The starting design is a 126-residue nanobody modelled against the CRISPR-associated endoribonuclease Cas2, with its CDR3 lying along a target strand.

Target sequence: MYVIVCYDIEVERVAKALKICRKYLNWVQNSVFEGQITRGNLERLKHELSKIVKDSDSIRFYIFQSEDVFELEILGQDKCMNDLII

Starting design: QVQLVESGGALVQPGGSLRLSCAASGLISSIVLMRWYRQAPGKEREWVAAILVEMGVTTYEDSVKGRFTISRDDARNTVYLQMNSLKPEDTAVYYCAADVRVGYGTKYRVRVNQHWGQGTQVTVSS

This is the structural model for those sequences.
Amino acid sequence: MYVIVCYDIEVERVAKALKICRKYLNWVQNSVFEGQITRGNLERLKHELSKIVKDSDSIRFYIFQSEDVFELEILGQDKCMNDLII
Amino acid sequence: QVQLVESGGALVQPGGSLRLSCAASGLISSIVLMRWYRQAPGKEREWVAAILVEMGVTTYEDSVKGRFTISRDDARNTVYLQMNSLKPEDTAVYYCAADVRVGYGTKYRVRVNQHWGQGTQVTVSS
Repeated sequence: MYVIVCYDIEVERVAKALKICRKYLNWVQNSVFEGQITRGNLERLKHELSKIVKDSDSIRFYIFQSEDVFELEILGQDKCMNDLII
Repeated sequence: QVQLVESGGALVQPGGSLRLSCAASGLISSIVLMRWYRQAPGKEREWVAAILVEMGVTTYEDSVKGRFTISRDDARNTVYLQMNSLKPEDTAVYYCAADVRVGYGTKYRVRVNQHWGQGTQVTVSS
């Protein structure tokens, strides 16, 4: 399957996140990794990142297994949520 | 539901430039990816470029890398395709499409190409 990983991680942990991601995926640009990966290695990647992520961080996984549907999984904060005040 | 409207298609000379627009309206908060496709006469529709709306990450088909740039303007809910160094083989109807999320939580399904625009004609000819 093909995966894109985008992260926004605080500076004291970002170097560790980079070292983890480069074991599984190819660096594309600042805080973005992508490539072909197995389900087993994706679960390992998620597990390693979950050990360092905090509530103030955001890691997004775009997981492409089929042509019609893909998965979006978020560790930490979901930055797409609206802060609507009524 | 999401509505997409393309504009900016025109006749241009080889080597010229053109910027296409895709304006989104409706439930735009559900959009995860915006994509450009093109369809030349007698050919199947092909993917050209995509942008991850939240993070701004862009990807391109190999034949357009370095010539085309996808970008967005959040204030106008609009995605652009800047096309430079245009060639006759770029002649096509260009379509934008949106991938939209379904559900809530930290895991979502995202439906690929759920909404399409009507298309805009680009013709590269002397």

With each chain numbered sequentially, binder residues Thr106, Tyr108, Val110 and Val112 form backbone hydrogen bonds with target Ile74, Leu72, Phe70 and Asp68, respectively. In CDR1, binder Val32 rests on target Tyr62, Phe70 and Leu72, while CDR2 covers a target patch that includes Ile4, Cys6 and Arg60. All structures and outcomes here come from computation, not measurement. Each trial alters the best design so far, called the reference, and only improvements are carried forward.

## Trial 1: p.Val112Lys

Binder Val112 nestles against target Glu67, Asp68, Val69 and Phe70. In silico, p.Val112Lys should sharply lower affinity. No reliable pose emerges. Despite the nearby acids, a long, charged chain probably suits this strand pairing less well than compact, β-branched valine.

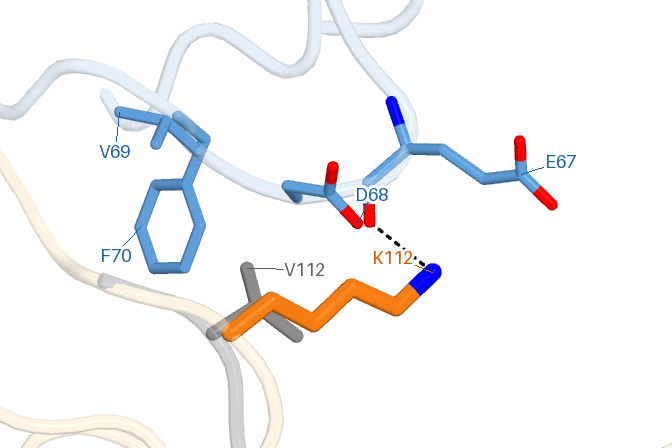
The p.Val112Lys change, old side chain gray and new orange, beside target Glu67, Asp68, Val69 and Phe70 in blue. Only one of the repeated predictions is pictured each time, with dashes for its possible hydrogen bonds; some don't hold up in repeat predictions, and the text doesn't count them.

## Trial 2: p.Val112Tyr

The same valine, beside target Glu67 to Phe70, now becomes aromatic. The expectation is that p.Val112Tyr greatly weakens binding. The binder cannot be placed with confidence, perhaps because the ring is too bulky here.

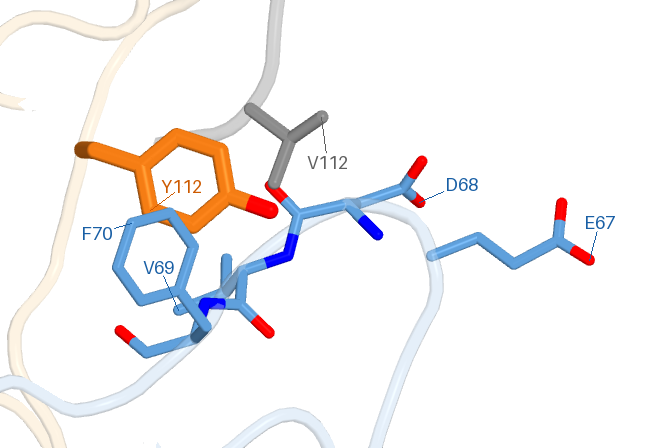
The p.Val112Tyr variant laid onto the reference pose, with target Glu67 to Phe70.

## Trial 3: p.Arg101Val/p.Arg111Lys

In CDR3, Arg101 only grazes target Asp78, and Arg111 target Asp68. The sequence containing p.Arg101Val/p.Arg111Lys is predicted to bind far more loosely. Its pose is uncertain. Losing a positive charge near target Asp78 may matter, but the two changes are not separated.

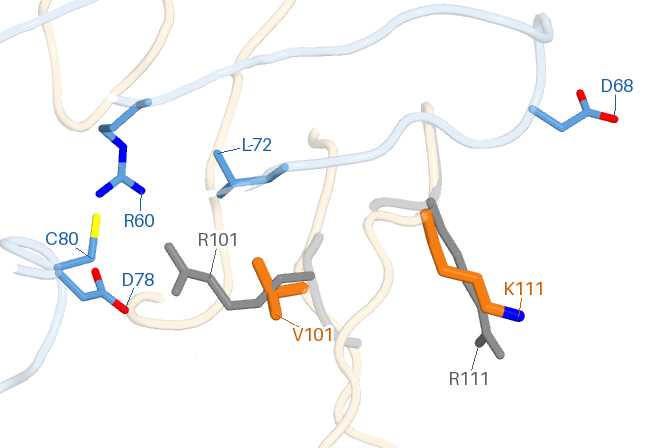
The p.Arg101Val/p.Arg111Lys variant on the reference pose, with target Arg60, Asp68 and Asp78.

## Trial 4: p.Thr106Phe/p.Val110Tyr

Binder Thr106 pairs with the backbone of target Ile74, while binder Val110 both pairs with and leans on target Phe70. For modelled binding, p.Thr106Phe/p.Val110Tyr is highly detrimental. No dependable pose remains. Either ring could crowd the paired strands.

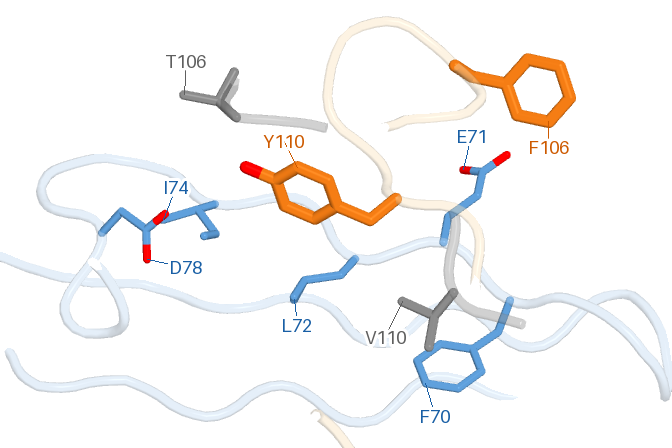
The p.Thr106Phe/p.Val110Tyr variant on the reference pose, with target Phe70, Leu72 and Ile74.

## Trial 5: p.Tyr108Phe

Binder Tyr108 lies against target Leu72, pairs with its backbone and hydrogen-bonds to target Asp78. In silico, p.Tyr108Phe should raise affinity, and the variant becomes the reference. Phenylalanine keeps both interactions with Leu72 and gives up the bond to Asp78. The hydroxyl may cost more to strip of water than that bond repays.

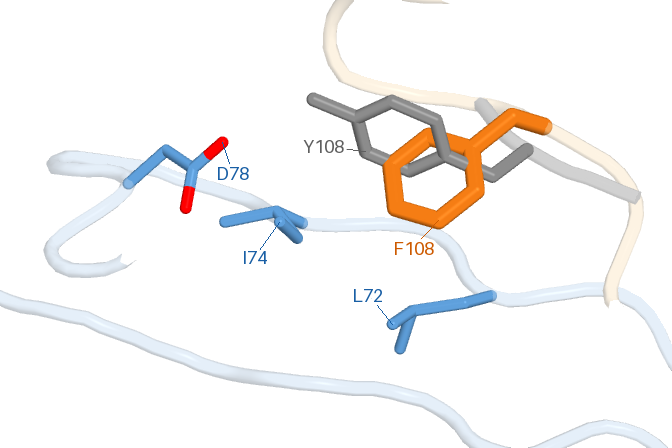
The p.Tyr108Phe change with target Leu72, Ile74 and Asp78.

## Trial 6: p.Arg111Ser

Binder Arg111 makes only glancing contact with target Asp68. The prediction is that p.Arg111Ser severely weakens binding. No trustworthy pose results. So slight a contact hardly explains this, though a long, positive side chain may complement the acidic stretch of target nearby.

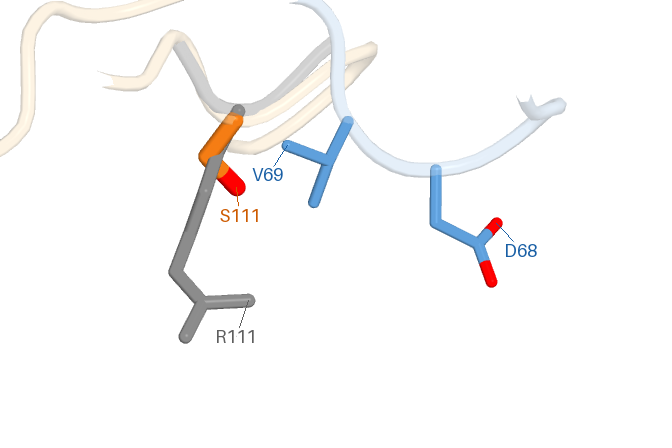
The p.Arg111Ser change with target Asp68 and Val69.

## Trial 7: p.Gly105Asp

Gly105 in CDR3 has no lasting contact with the target. The sequence containing p.Gly105Asp is computed to bind more loosely. Aspartate finds no partner either, and the binder shifts. Its Arg35 and Tyr37 bond to the backbone of target Glu67, but its Thr106 and Phe108 lose their pairing with target Ile74 and Leu72. Glycine may permit a turn that aligns the strand.

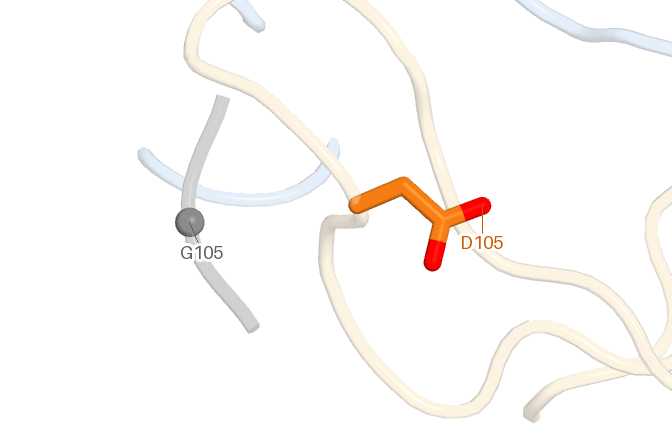
The p.Gly105Asp change, with the reference binder laid onto the new pose.

## Trial 8: p.Val57Tyr/p.Val102Thr

Val57 in CDR2 touches target Val32, whereas Val102 in CDR3 has no regular partner. As far as predicted binding goes, p.Val57Tyr/p.Val102Thr is beneficial, and both changes enter the reference. Tyr57 spreads over target Ile4, Val28, Gln29 and Val32 and hydrogen-bonds to target Glu34, while Thr102 stays unengaged. A broad ring with a polar tip plausibly suits this mixed surface, although neither change is tested alone.

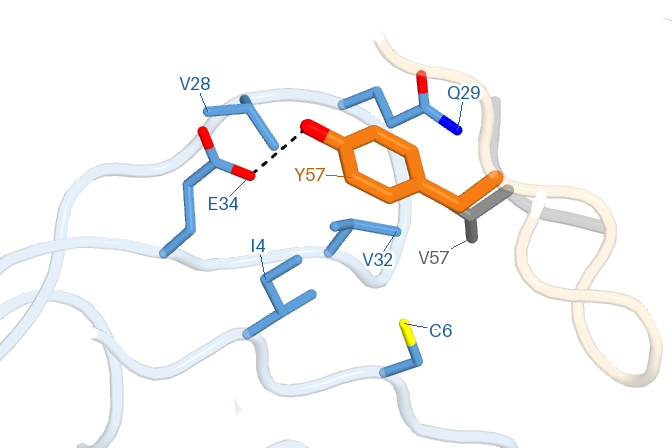
The p.Val57Tyr change with target Ile4, Val28, Gln29, Val32 and Glu34.

## Trial 9: p.Met34Tyr/p.Val112Leu

Met34 in CDR1 rests on target Ile86, and binder Val112 on target Glu67 to Phe70. In silico, p.Met34Tyr/p.Val112Leu should lower affinity substantially. The pose is unresolved. A preference for valine at 112 would fit, but the new tyrosine could also be responsible.

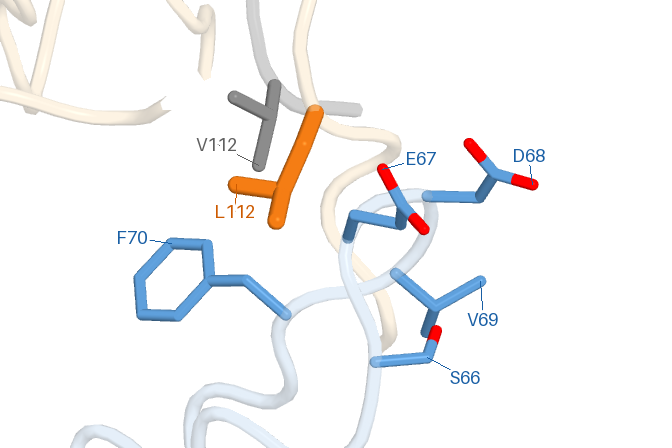
The p.Val112Leu change with target Ser66 to Phe70.

## Trial 10: p.Leu52Val

Leu52 in CDR2 sits against target Tyr62. The calculations suggest that p.Leu52Val weakens binding. Valine still reaches Tyr62, but binder Met55 leaves target Arg60 and meets target Val32. The shorter side chain may rearrange CDR2 packing in a way that new contacts elsewhere do not offset.

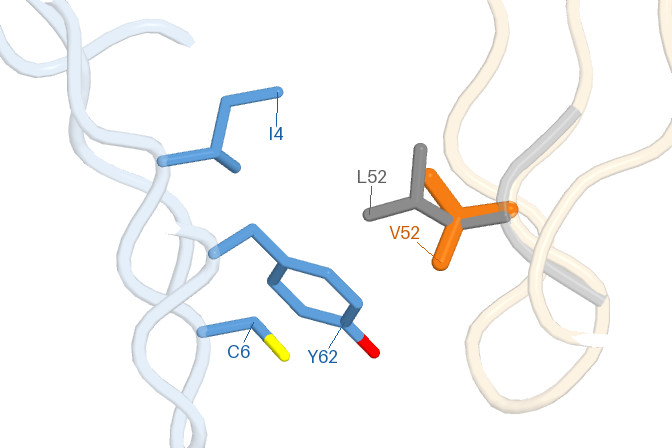
The p.Leu52Val change with target Ile4, Cys6 and Tyr62.

## Trial 11: p.Phe108Arg

Binder Phe108 holds target Leu72 through packing and a backbone bond. The sequence containing p.Phe108Arg is expected to bind much more loosely. In a displaced pose, arginine pairs with target Ile74, which binder Thr106 releases, and approaches the like charge of target Lys46. Binder Arg109 gains a salt bridge to target Glu71. The aromatic ring probably helps keep the strands in register.

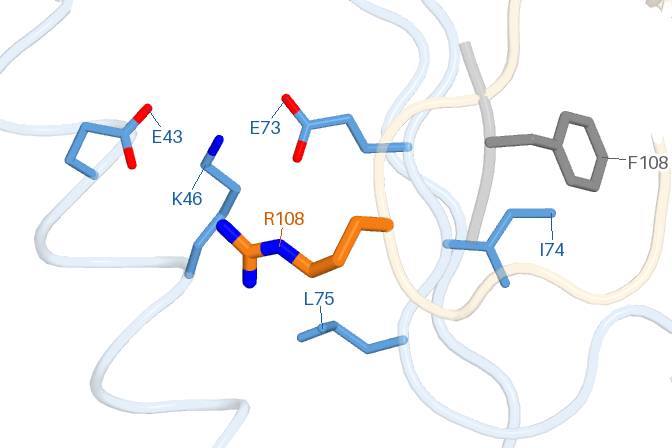
The p.Phe108Arg change near target Lys46 and Ile74, with the reference binder laid onto the new pose.

## Trial 12: p.Met55Ile/p.Arg111Lys

Binder Met55 contacts target Cys6 and Arg60, and binder Arg111 brushes target Asp68. For computed binding, p.Met55Ile/p.Arg111Lys is roughly neutral, so the reference stands. Isoleucine meets target Cys6 and Cys80, and lysine skims target Asp68 and Val69. Preserving hydrophobicity and charge seems sufficient, unless opposing effects cancel. This casts suspicion on p.Arg101Val in trial 3.

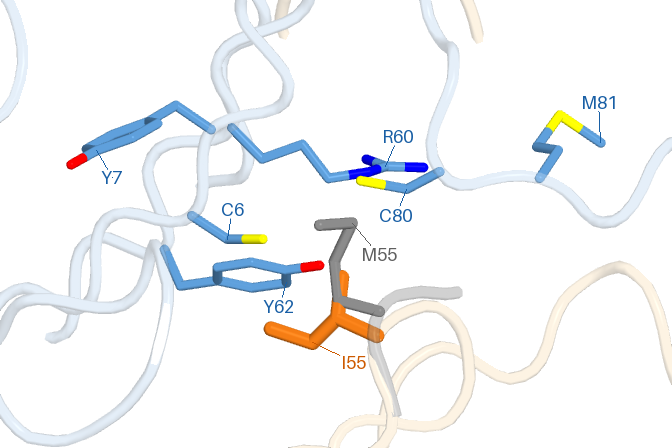
The p.Met55Ile change with target Cys6, Arg60 and Cys80.

## Trial 13: p.Tyr104Ser

Tyr104 in CDR3 has no persistent target contact. In silico, p.Tyr104Ser should raise affinity, and it joins the reference. Serine is likewise unengaged, but binder Ile28 and Glu54 now reach target Leu84 and Lys79, respectively, while binder Leu33 and Val112 let go of target Phe70 and Val69. The effect appears indirect, and the contacts offer no clear cause.

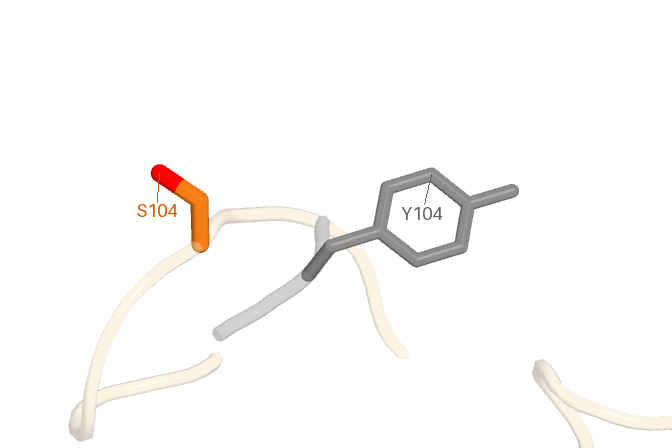
The p.Tyr104Ser change, with no target residue near enough to draw.

## Trial 14: p.Lys107Glu/p.Phe108Leu

Binder Lys107 forms a salt bridge with target Glu73, and binder Phe108 now covers target Leu72 and Ile74. The sequence containing p.Lys107Glu/p.Phe108Leu is predicted to bind far less tightly. The pose moves: Glu107 has no stable partner, and Leu108 pairs with target Ile74 and touches target Leu75. The slip resembles trial 11, though charge reversal, loss of the ring or both could drive it.

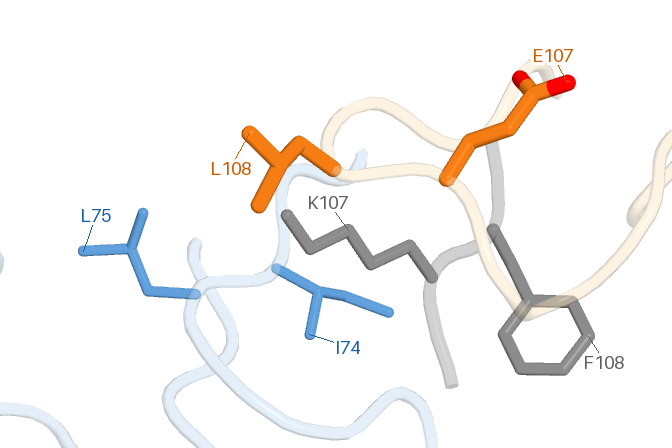
The p.Lys107Glu/p.Phe108Leu changes near target Ile74 and Leu75, with the reference binder laid onto the new pose.

## Trial 15: p.Ile31Tyr

Ile31 in CDR1 does not consistently touch the target. As far as modelled binding goes, p.Ile31Tyr is strongly detrimental. Tyrosine gains no firm contact, and the binder moves, parting its Ile28, Val32 and Glu54 from target Leu84, Leu72 and Lys79, respectively. Isoleucine may support the shape of the loop.

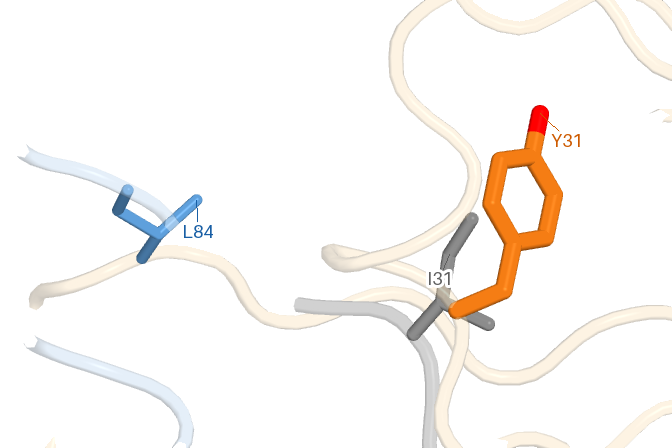
The p.Ile31Tyr change with target Leu84.

## Trial 16: p.Gly26Arg

Gly26 in CDR1 lightly touches target Ile86. The sequence containing p.Gly26Arg is computed to bind more loosely. Arginine finds no steady partner. Binder Val32 loses target Leu72 and binder Glu54 loses target Lys79, although other contacts form, including binder Leu33 with target Phe70. Glycine's backbone freedom may help CDR1 settle.

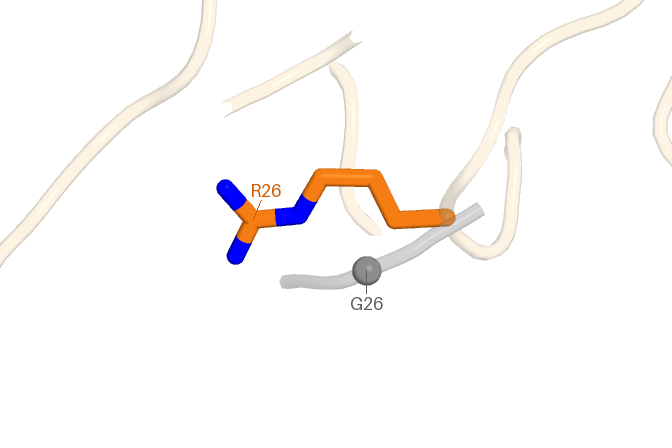
The p.Gly26Arg change, with no target residue within drawing range.

## Trial 17: p.Val112Lys

In the current reference, binder Val112 pairs with target Asp68 and lies against it and target Phe70. In silico, p.Val112Lys should lower affinity, though by less than in trial 1. Lysine keeps those contacts, adds target Phe64 and Glu67, and bonds to the Glu67 backbone. The added contacts do not explain the decline, which may reflect the loss of valine's rigidity and preference for strands.

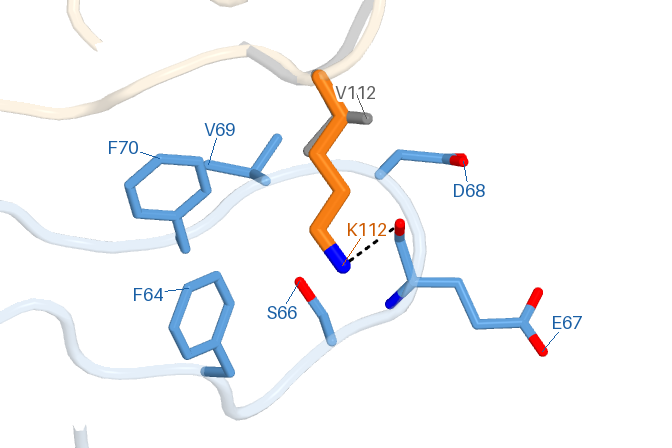
The p.Val112Lys change with target Phe64, Glu67, Asp68 and Phe70.

## What the predictions favor

The best design carries p.Val57Tyr/p.Val102Thr/p.Tyr104Ser/p.Tyr108Phe and is predicted to bind far better than the start.

Final design: QVQLVESGGALVQPGGSLRLSCAASGLISSIVLMRWYRQAPGKEREWVAAILVEMGYTTYEDSVKGRFTISRDDARNTVYLQMNSLKPEDTAVYYCAADVRTGSGTKFRVRVNQHWGQGTQVTVSS

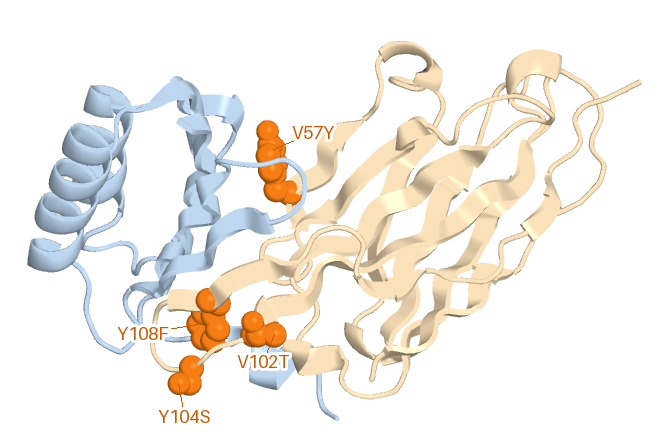
The whole final complex, target pale blue and binder pale orange, with side chains that differ from the start as orange spheres.

The predictions favor a CDR3 strand whose positions 106, 108, 110 and 112 pair with the target backbone from Ile74 to Asp68. Among the residues tried, phenylalanine serves best at 108, over target Leu72 and Ile74, and valine at 112. Binder Thr106 and Val110 are also β-branched, but are only tested together. Positive side chains appear suitable at binder positions 101, 107 and 111, near target Asp78, Glu73 and Asp68.

Beside the strand, the modelled interface relies on nonpolar packing from binder Val32 and Leu52 around target Tyr62, and from methionine, or possibly isoleucine, at binder position 55 over target Cys6. Binder Tyr57, introduced together with Thr102, extends this patch to target Glu34, and serine is preferred to tyrosine at binder position 104.

The predictions argue against longer side chains at binder position 112, arginine at 108, and shortening of binder Leu52 or Arg111. They also call for caution in replacing binder Gly26, Ile31 or Gly105, which scarcely meet the target but may shape the loops that do.